# A Minibinder Against a Thermobacillus YugN-like Protein

The target, a YugN-like family protein from Thermobacillus: MIIEQSGLNGMTSDLAHLDESAEKLGFVRWQWEYNRATYDLKLEDRSNGDEYFLRISTRAVEGKLESPDAILSIESVYIGKATFPHGLDYESPIPEPILNTAKQRLNELKTLLS

The starting binder, 87 residues long: GKKVTLEDIRDWLMLIYFYIVDLPKEEKEEAIDEMLEFIYELNLLESVKRLFKKLLKFVLKTSDKEKVFKRIRKTYLEIAEEIKKNQ

A model of the two together, with the target as the first chain:
Amino acid sequence: MIIEQSGLNGMTSDLAHLDESAEKLGFVRWQWEYNRATYDLKLEDRSNGDEYFLRISTRAVEGKLESPDAILSIESVYIGKATFPHGLDYESPIPEPILNTAKQRLNELKTLLS
Amino acid sequence: GKKVTLEDIRDWLMLIYFYIVDLPKEEKEEAIDEMLEFIYELNLLESVKRLFKKLLKFVLKTSDKEKVFKRIRKTYLEIAEEIKKNQ
Repeated sequence: MIIEQSGLNGMTSDLAHLDESAEKLGFVRWQWEYNRATYDLKLEDRSNGDEYFLRISTRAVEGKLESPDAILSIESVYIGKATFPHGLDYESPIPEPILNTAKQRLNELKTLLS
Repeated sequence: GKKVTLEDIRDWLMLIYFYIVDLPKEEKEEAIDEMLEFIYELNLLESVKRLFKKLLKFVLKTSDKEKVFKRIRKTYLEIAEEIKKNQ
């Protein structure tokens, strides 16, 4: 599920500040290529134990991810259901409490990056 | 049919990090067996399957999340190169 109205798309930050802000909120950063990073936050539905990953996709628009001064732009925000060991399911509905929690964390991140 | 993508590979590597590394030994062994059984039934290069197996053997021996995180990234790059070579 893509979260189209997150308020984060197109925002920029240097890598050091984005890492600090995201880590404060519990995100784990993955660097897969020279110029792409994904920030992941695990969310649990305590009613049934299902788990979801809130994912923020970023791209370096200046510099490289080896430098804390690199400038990252947020490209998309999306959420998927963990289906171990098969992968993430992006098509199944997201429970309203999980979606509300995700949106709250995105607002907190937006504030930290502002 | 469905072709395995690099995004699928990244998702599986992330599930290893989030769901296997911190498990107690007996649960970790079971989760690793389940992941390997799933991976080995996929239409993947044998070299890619072996890279996953090597990673999961490493994960069985350690709960140091920083070491596993670095090893996962290295494994991803090796898998991506293997897939690229065979296209």

The site on the target consisted mostly of strands. It offered an aromatic stretch at W30 and W32, a patch where F53 lay among charged residues, and a segment running from F84 to L88. The binder met it with helices 1, 2 and 4.

Both the structures and the verdicts on binding came from computation, not measurement. Each trial was compared with the reference, the best design up to that point.

## 1. M35F and F38E

In helix 2, M35 rested against the target's F84 and P85, and F38 against its P85 and H86. Replacing both was expected to reduce affinity. The new residues kept those partners, and E38 hydrogen-bonded to H86, but the binder's R10 lost its salt bridge to the target's E33. Extra bulk or a charge may have suited this largely nonpolar patch poorly.

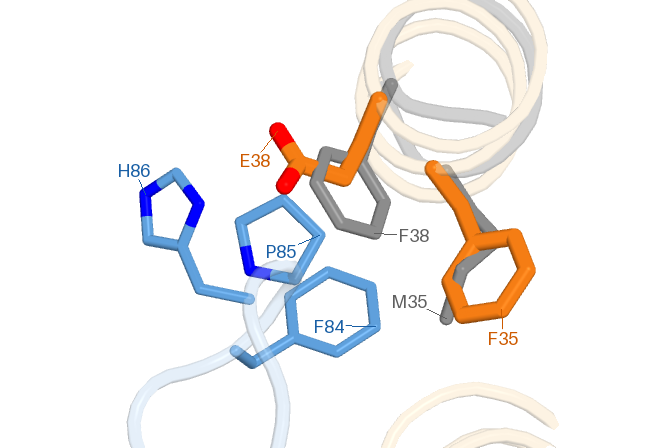
M35F and F38E beside the target's F84, P85 and H86, with old side chains gray, new ones orange and target residues blue. Only one of the repeated predictions is pictured each time, with dashes for its possible hydrogen bonds; the text follows the consensus of the predictions, so the two can differ.

## 2. L15M

L15, in helix 1, touched the target's F84, P85 and G87. Methionine was predicted to be harmless but was not kept. It retained F84 and G87, apparently enough for a similarly sized nonpolar side chain to serve.

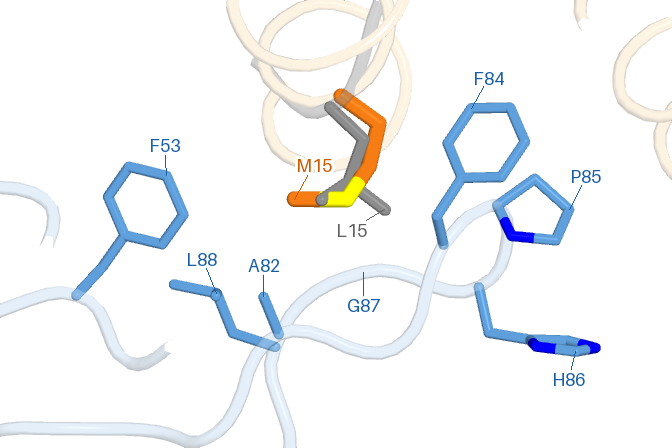
L15M near the target's F84, P85 and G87.

## 3. F69K and R73H

In helix 4, F69 lay against the target's R29 and W30, and R73 against its Q31. The pair ranked better and entered the reference. K69 touched V28 and W30 and hydrogen-bonded to the backbone of R29, while H73 bonded to that of Q31. Satisfying exposed strand backbone plausibly helped, though neither replacement was tested alone.

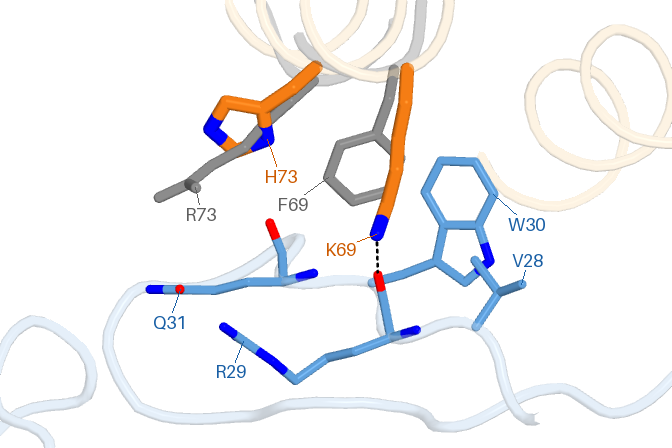
F69K and R73H along the target's V28 to Q31.

## 4. I20R and H73G

I20, in helix 1, contacted the target's F84, and H73 held its backbone bond to Q31. This variant ranked far worse. R20 still reached F84, but the binder's Y19 no longer did, and G73 made no lasting contact. A charge beside the ring, a lost histidine contact or glycine's poor helix propensity could each have contributed.

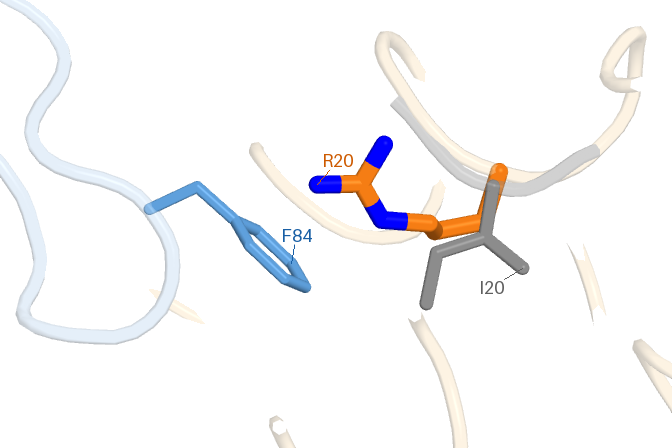
I20R beside the target's F84.

## 5. F18L and F38I

F18, in helix 1, touched the target's V28 and F53, while F38 covered its P85 and H86. A large drop in affinity was predicted. L18 kept only F53, and I38 kept both partners. Smaller aliphatic groups may have covered these surfaces less well than flat rings, but their effects could not be separated.

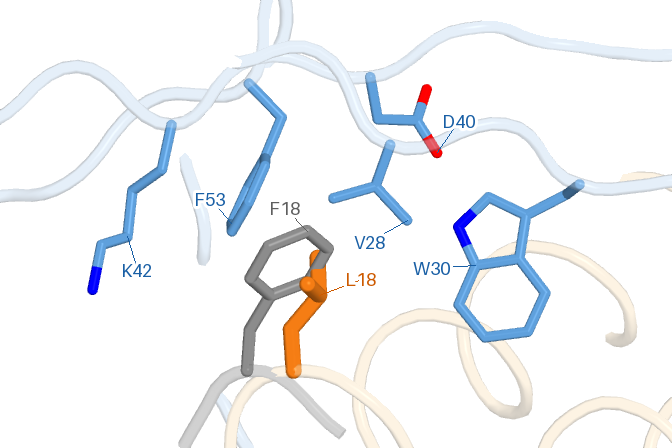
F18L near the target's V28, W30 and F53.

## 6. M14A

From helix 1, M14 reached the target's W30, D40, F53 and L88. Alanine was predicted to be harmful. It only grazed the first three, and new contacts by the binder's L15 and F18 did not compensate. Methionine's long, flexible chain probably filled space that a methyl group left empty.

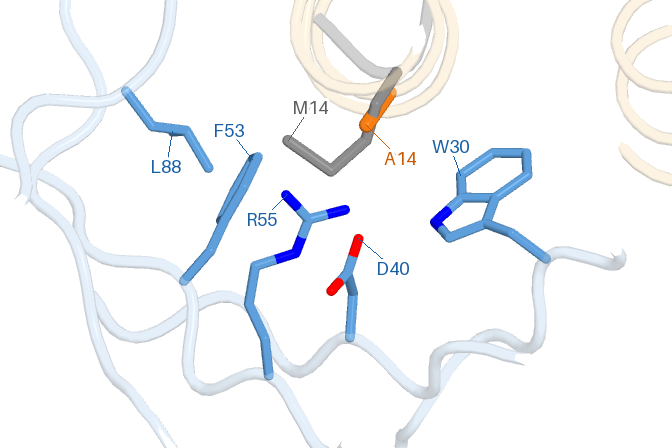
M14A among the target's W30, D40, F53 and L88.

## 7. F18Y

The ring of F18 lay against the target's V28 and F53. Adding a hydroxyl was expected to enhance affinity, and Y18 was carried forward. It kept F53 but lost V28, while the binder's D11 gained a hydrogen bond to the target's Y90. The hydroxyl may have suited the nearby target residues D40 and K42, although no bond to either appeared.

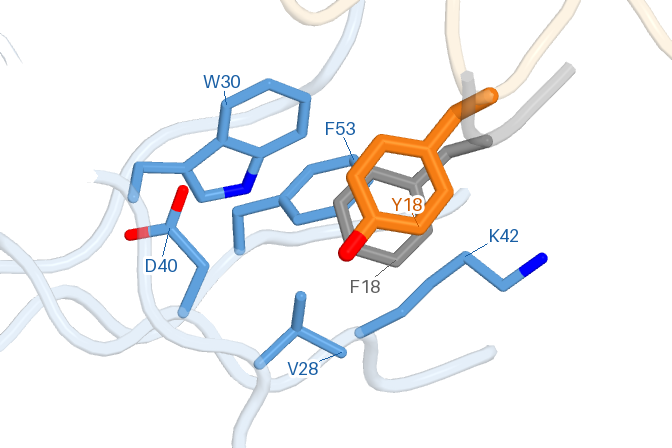
F18Y near the target's V28, D40, K42 and F53.

## 8. E34Q and Y76N

E34, in helix 2, touched the target's F84 and P85. Y76, in helix 4, lay against its W32 and E33 and hydrogen-bonded to the latter. The ranking hardly moved, and the reference stood. Q34 kept both contacts, while N76 touched W32 and bonded to its backbone, perhaps offsetting the lost bond to E33.

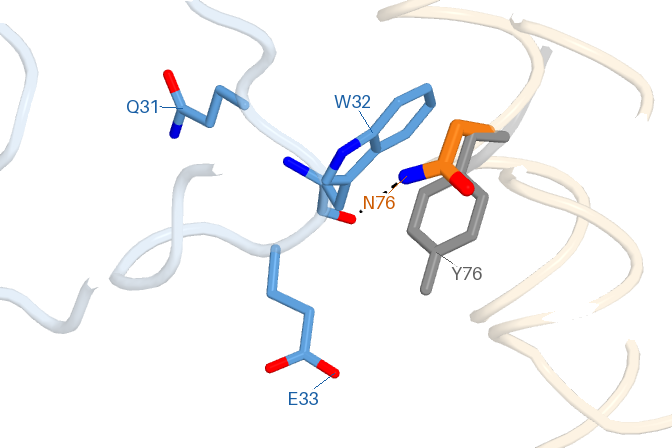
Y76N beside the target's W32 and E33.

## 9. W12Q and Y17W

In helix 1, W12 hydrogen-bonded to the backbone of the target's H86, and Y17 touched its W30. Together the replacements were predicted to be helpful, and both were adopted. Q12 bonded to the backbone of P85 and G87, W17 spanned V28 and W30, and the binder's Y18 gained contact with the target's K42. The broader ring at 17 may have buried more nonpolar surface, but its share was not isolated.

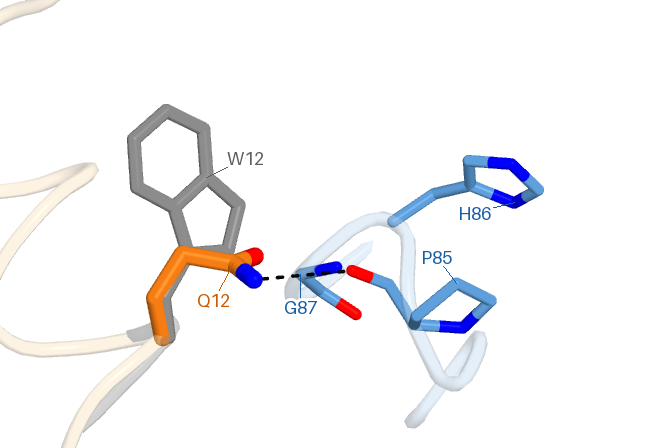
W12Q beside the target's P85, H86 and G87.

## 10. Q12L and F38Y

Q12 bonded to the target's backbone at P85 and G87, and F38 sat against its P85 and H86. Predicted affinity stayed about level, and neither replacement was retained. L12 merely brushed this segment, whereas Y38 preserved the ring's contacts. The glutamine's bonds thus seemed dispensable, unless tyrosine was compensating.

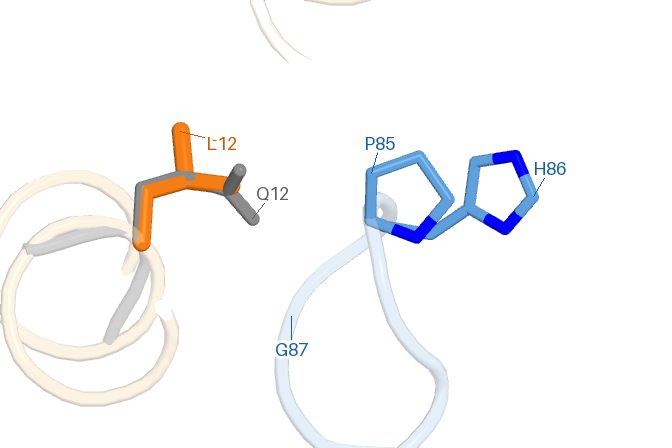
Q12L near the target's P85, H86 and G87.

## 11. F38Y

Here F38, the partner of the target's P85 and H86, was replaced alone. Tyrosine ranked about the same, so phenylalanine stayed. Both contacts persisted, suggesting that the ring did the work and the hydroxyl added little.

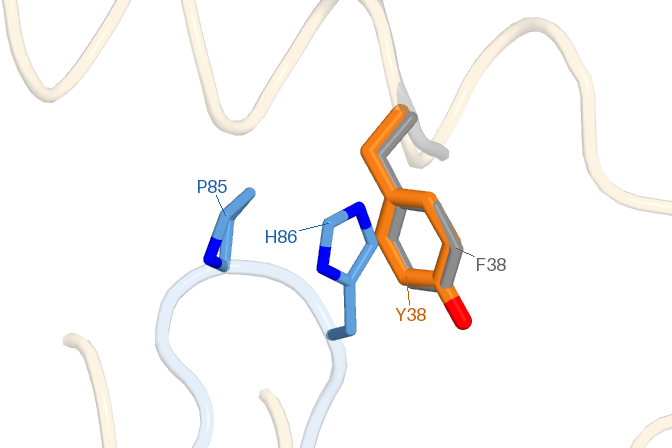
F38Y against the target's P85 and H86.

## 12. R10Q

R10, in helix 1, leaned on the target's W32 and formed a salt bridge with its E33. Glutamine was predicted to be harmless and was not adopted. It kept W32 but gave up the bridge. Such ion pairs often contribute little when water competes for them, which may have applied here.

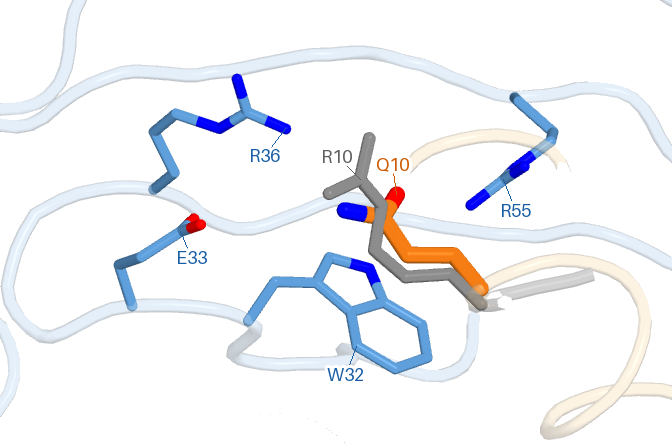
R10Q near the target's W32 and E33.

## 13. E34L and F38Y

E34 now touched only the target's P85, and F38 its P85 and H86. No appreciable change in affinity was expected, leaving the reference intact. Y38 held both contacts, while L34 scarcely reached P85. Position 34 appeared too peripheral to profit from a nonpolar side chain.

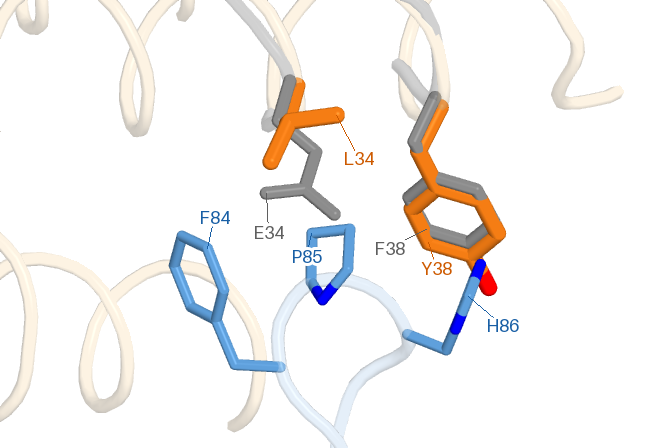
E34L and F38Y beside the target's F84, P85 and H86.

## 14. E34M and M35L

E34 contacted the target's P85, and M35 both its F84 and P85. This pair was predicted to be very harmful. M34 had no stable partner, and L35 kept only F84. Helix 1 lost hydrogen bonds to the target's Y78, P85 and Y90, and the binder's R10 came near the like charge of the target's R55. Since position 34 had tolerated other residues, branched leucine at 35 was the likelier, though unproven, cause.

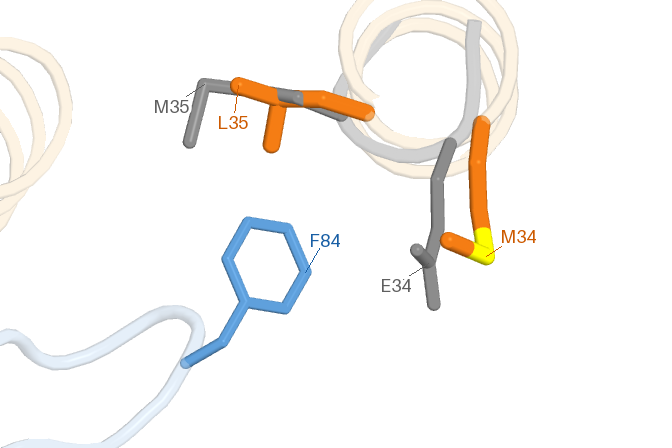
E34M and M35L near the target's F84, with the old binder overlaid on the new pose.

## 15. Q12L

Q12, with its bonds to the backbone of the target's P85 and G87, was now replaced alone. Leucine ranked level with the reference and was not kept. It made only glancing contact, so those bonds apparently contributed little. By inference, the gain in trial 9 owed more to W17 or to the removal of W12.

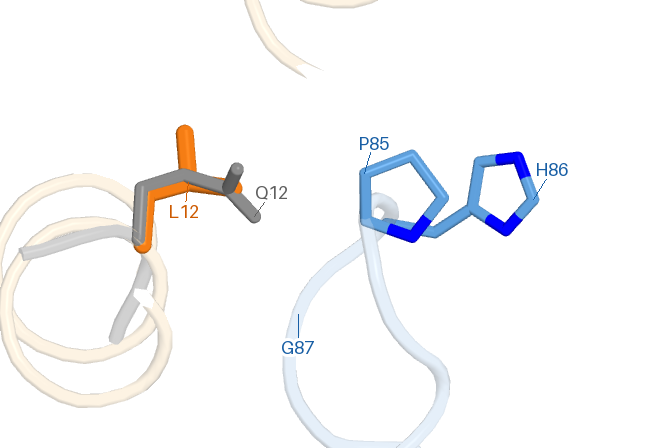
Q12L alongside the target's P85 to G87.

## 16. L15N and I72M

L15 nestled against the target's F84, P85 and G87, and I72, in helix 4, against its W30 and W32. The replacements were expected to reduce affinity sharply. N15 kept F84 and bonded to the backbone of P85 and H86, while M72 lost W32. The binder's D11 and Q12 also lost contacts. Burying a polar amide may have cost more than its bonds repaid, though M72 could share the responsibility.

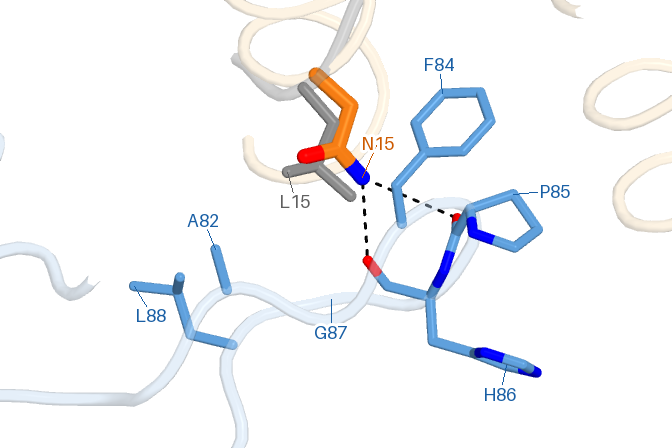
L15N among the target's F84, P85, H86 and G87.

## What the target asks of a binder

The best design was the one from trial 9. It carried W12Q, Y17W, F18Y, F69K and R73H, ranked far better than the start, and had a confidently predicted interface.

Its sequence: GKKVTLEDIRDQLMLIWYYIVDLPKEEKEEAIDEMLEFIYELNLLESVKRLFKKLLKFVLKTSDKEKVKKRIHKTYLEIAEEIKKNQ

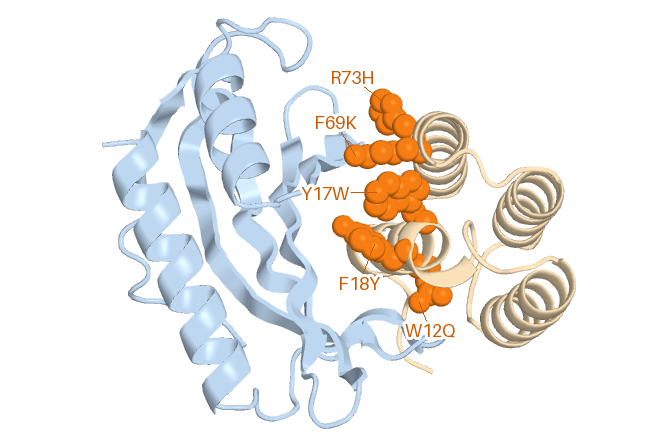
The final complex, with the target pale blue, the binder pale orange and the side chains changed from the start as orange spheres.

The predictions favored an interface centred on helix 1, with a long nonpolar side chain at 14, leucine or methionine at 15, and tyrosine at 18 against the target's F53. Around the target's F84 to H86, they favored keeping I20, M35 and an aromatic ring at 38. Along its V28 to W32, they supported W17, I72 and the backbone-bonding pair K69 and H73, although this evidence came from paired replacements. The binder's D11 and Y19 supplied polar contacts to the target's R55 and E51 but were never varied.

Binder positions 10, 12, 34 and 76 tolerated the loss of a charge or particular hydrogen bonds. The predictions argued against shrinking position 14 and, less directly, against polar groups at 15 or 20, reshaping 35, removing the rings at 18 and 38, or glycine at 73. New hydrogen bonds did not rescue designs that disturbed the nonpolar contacts.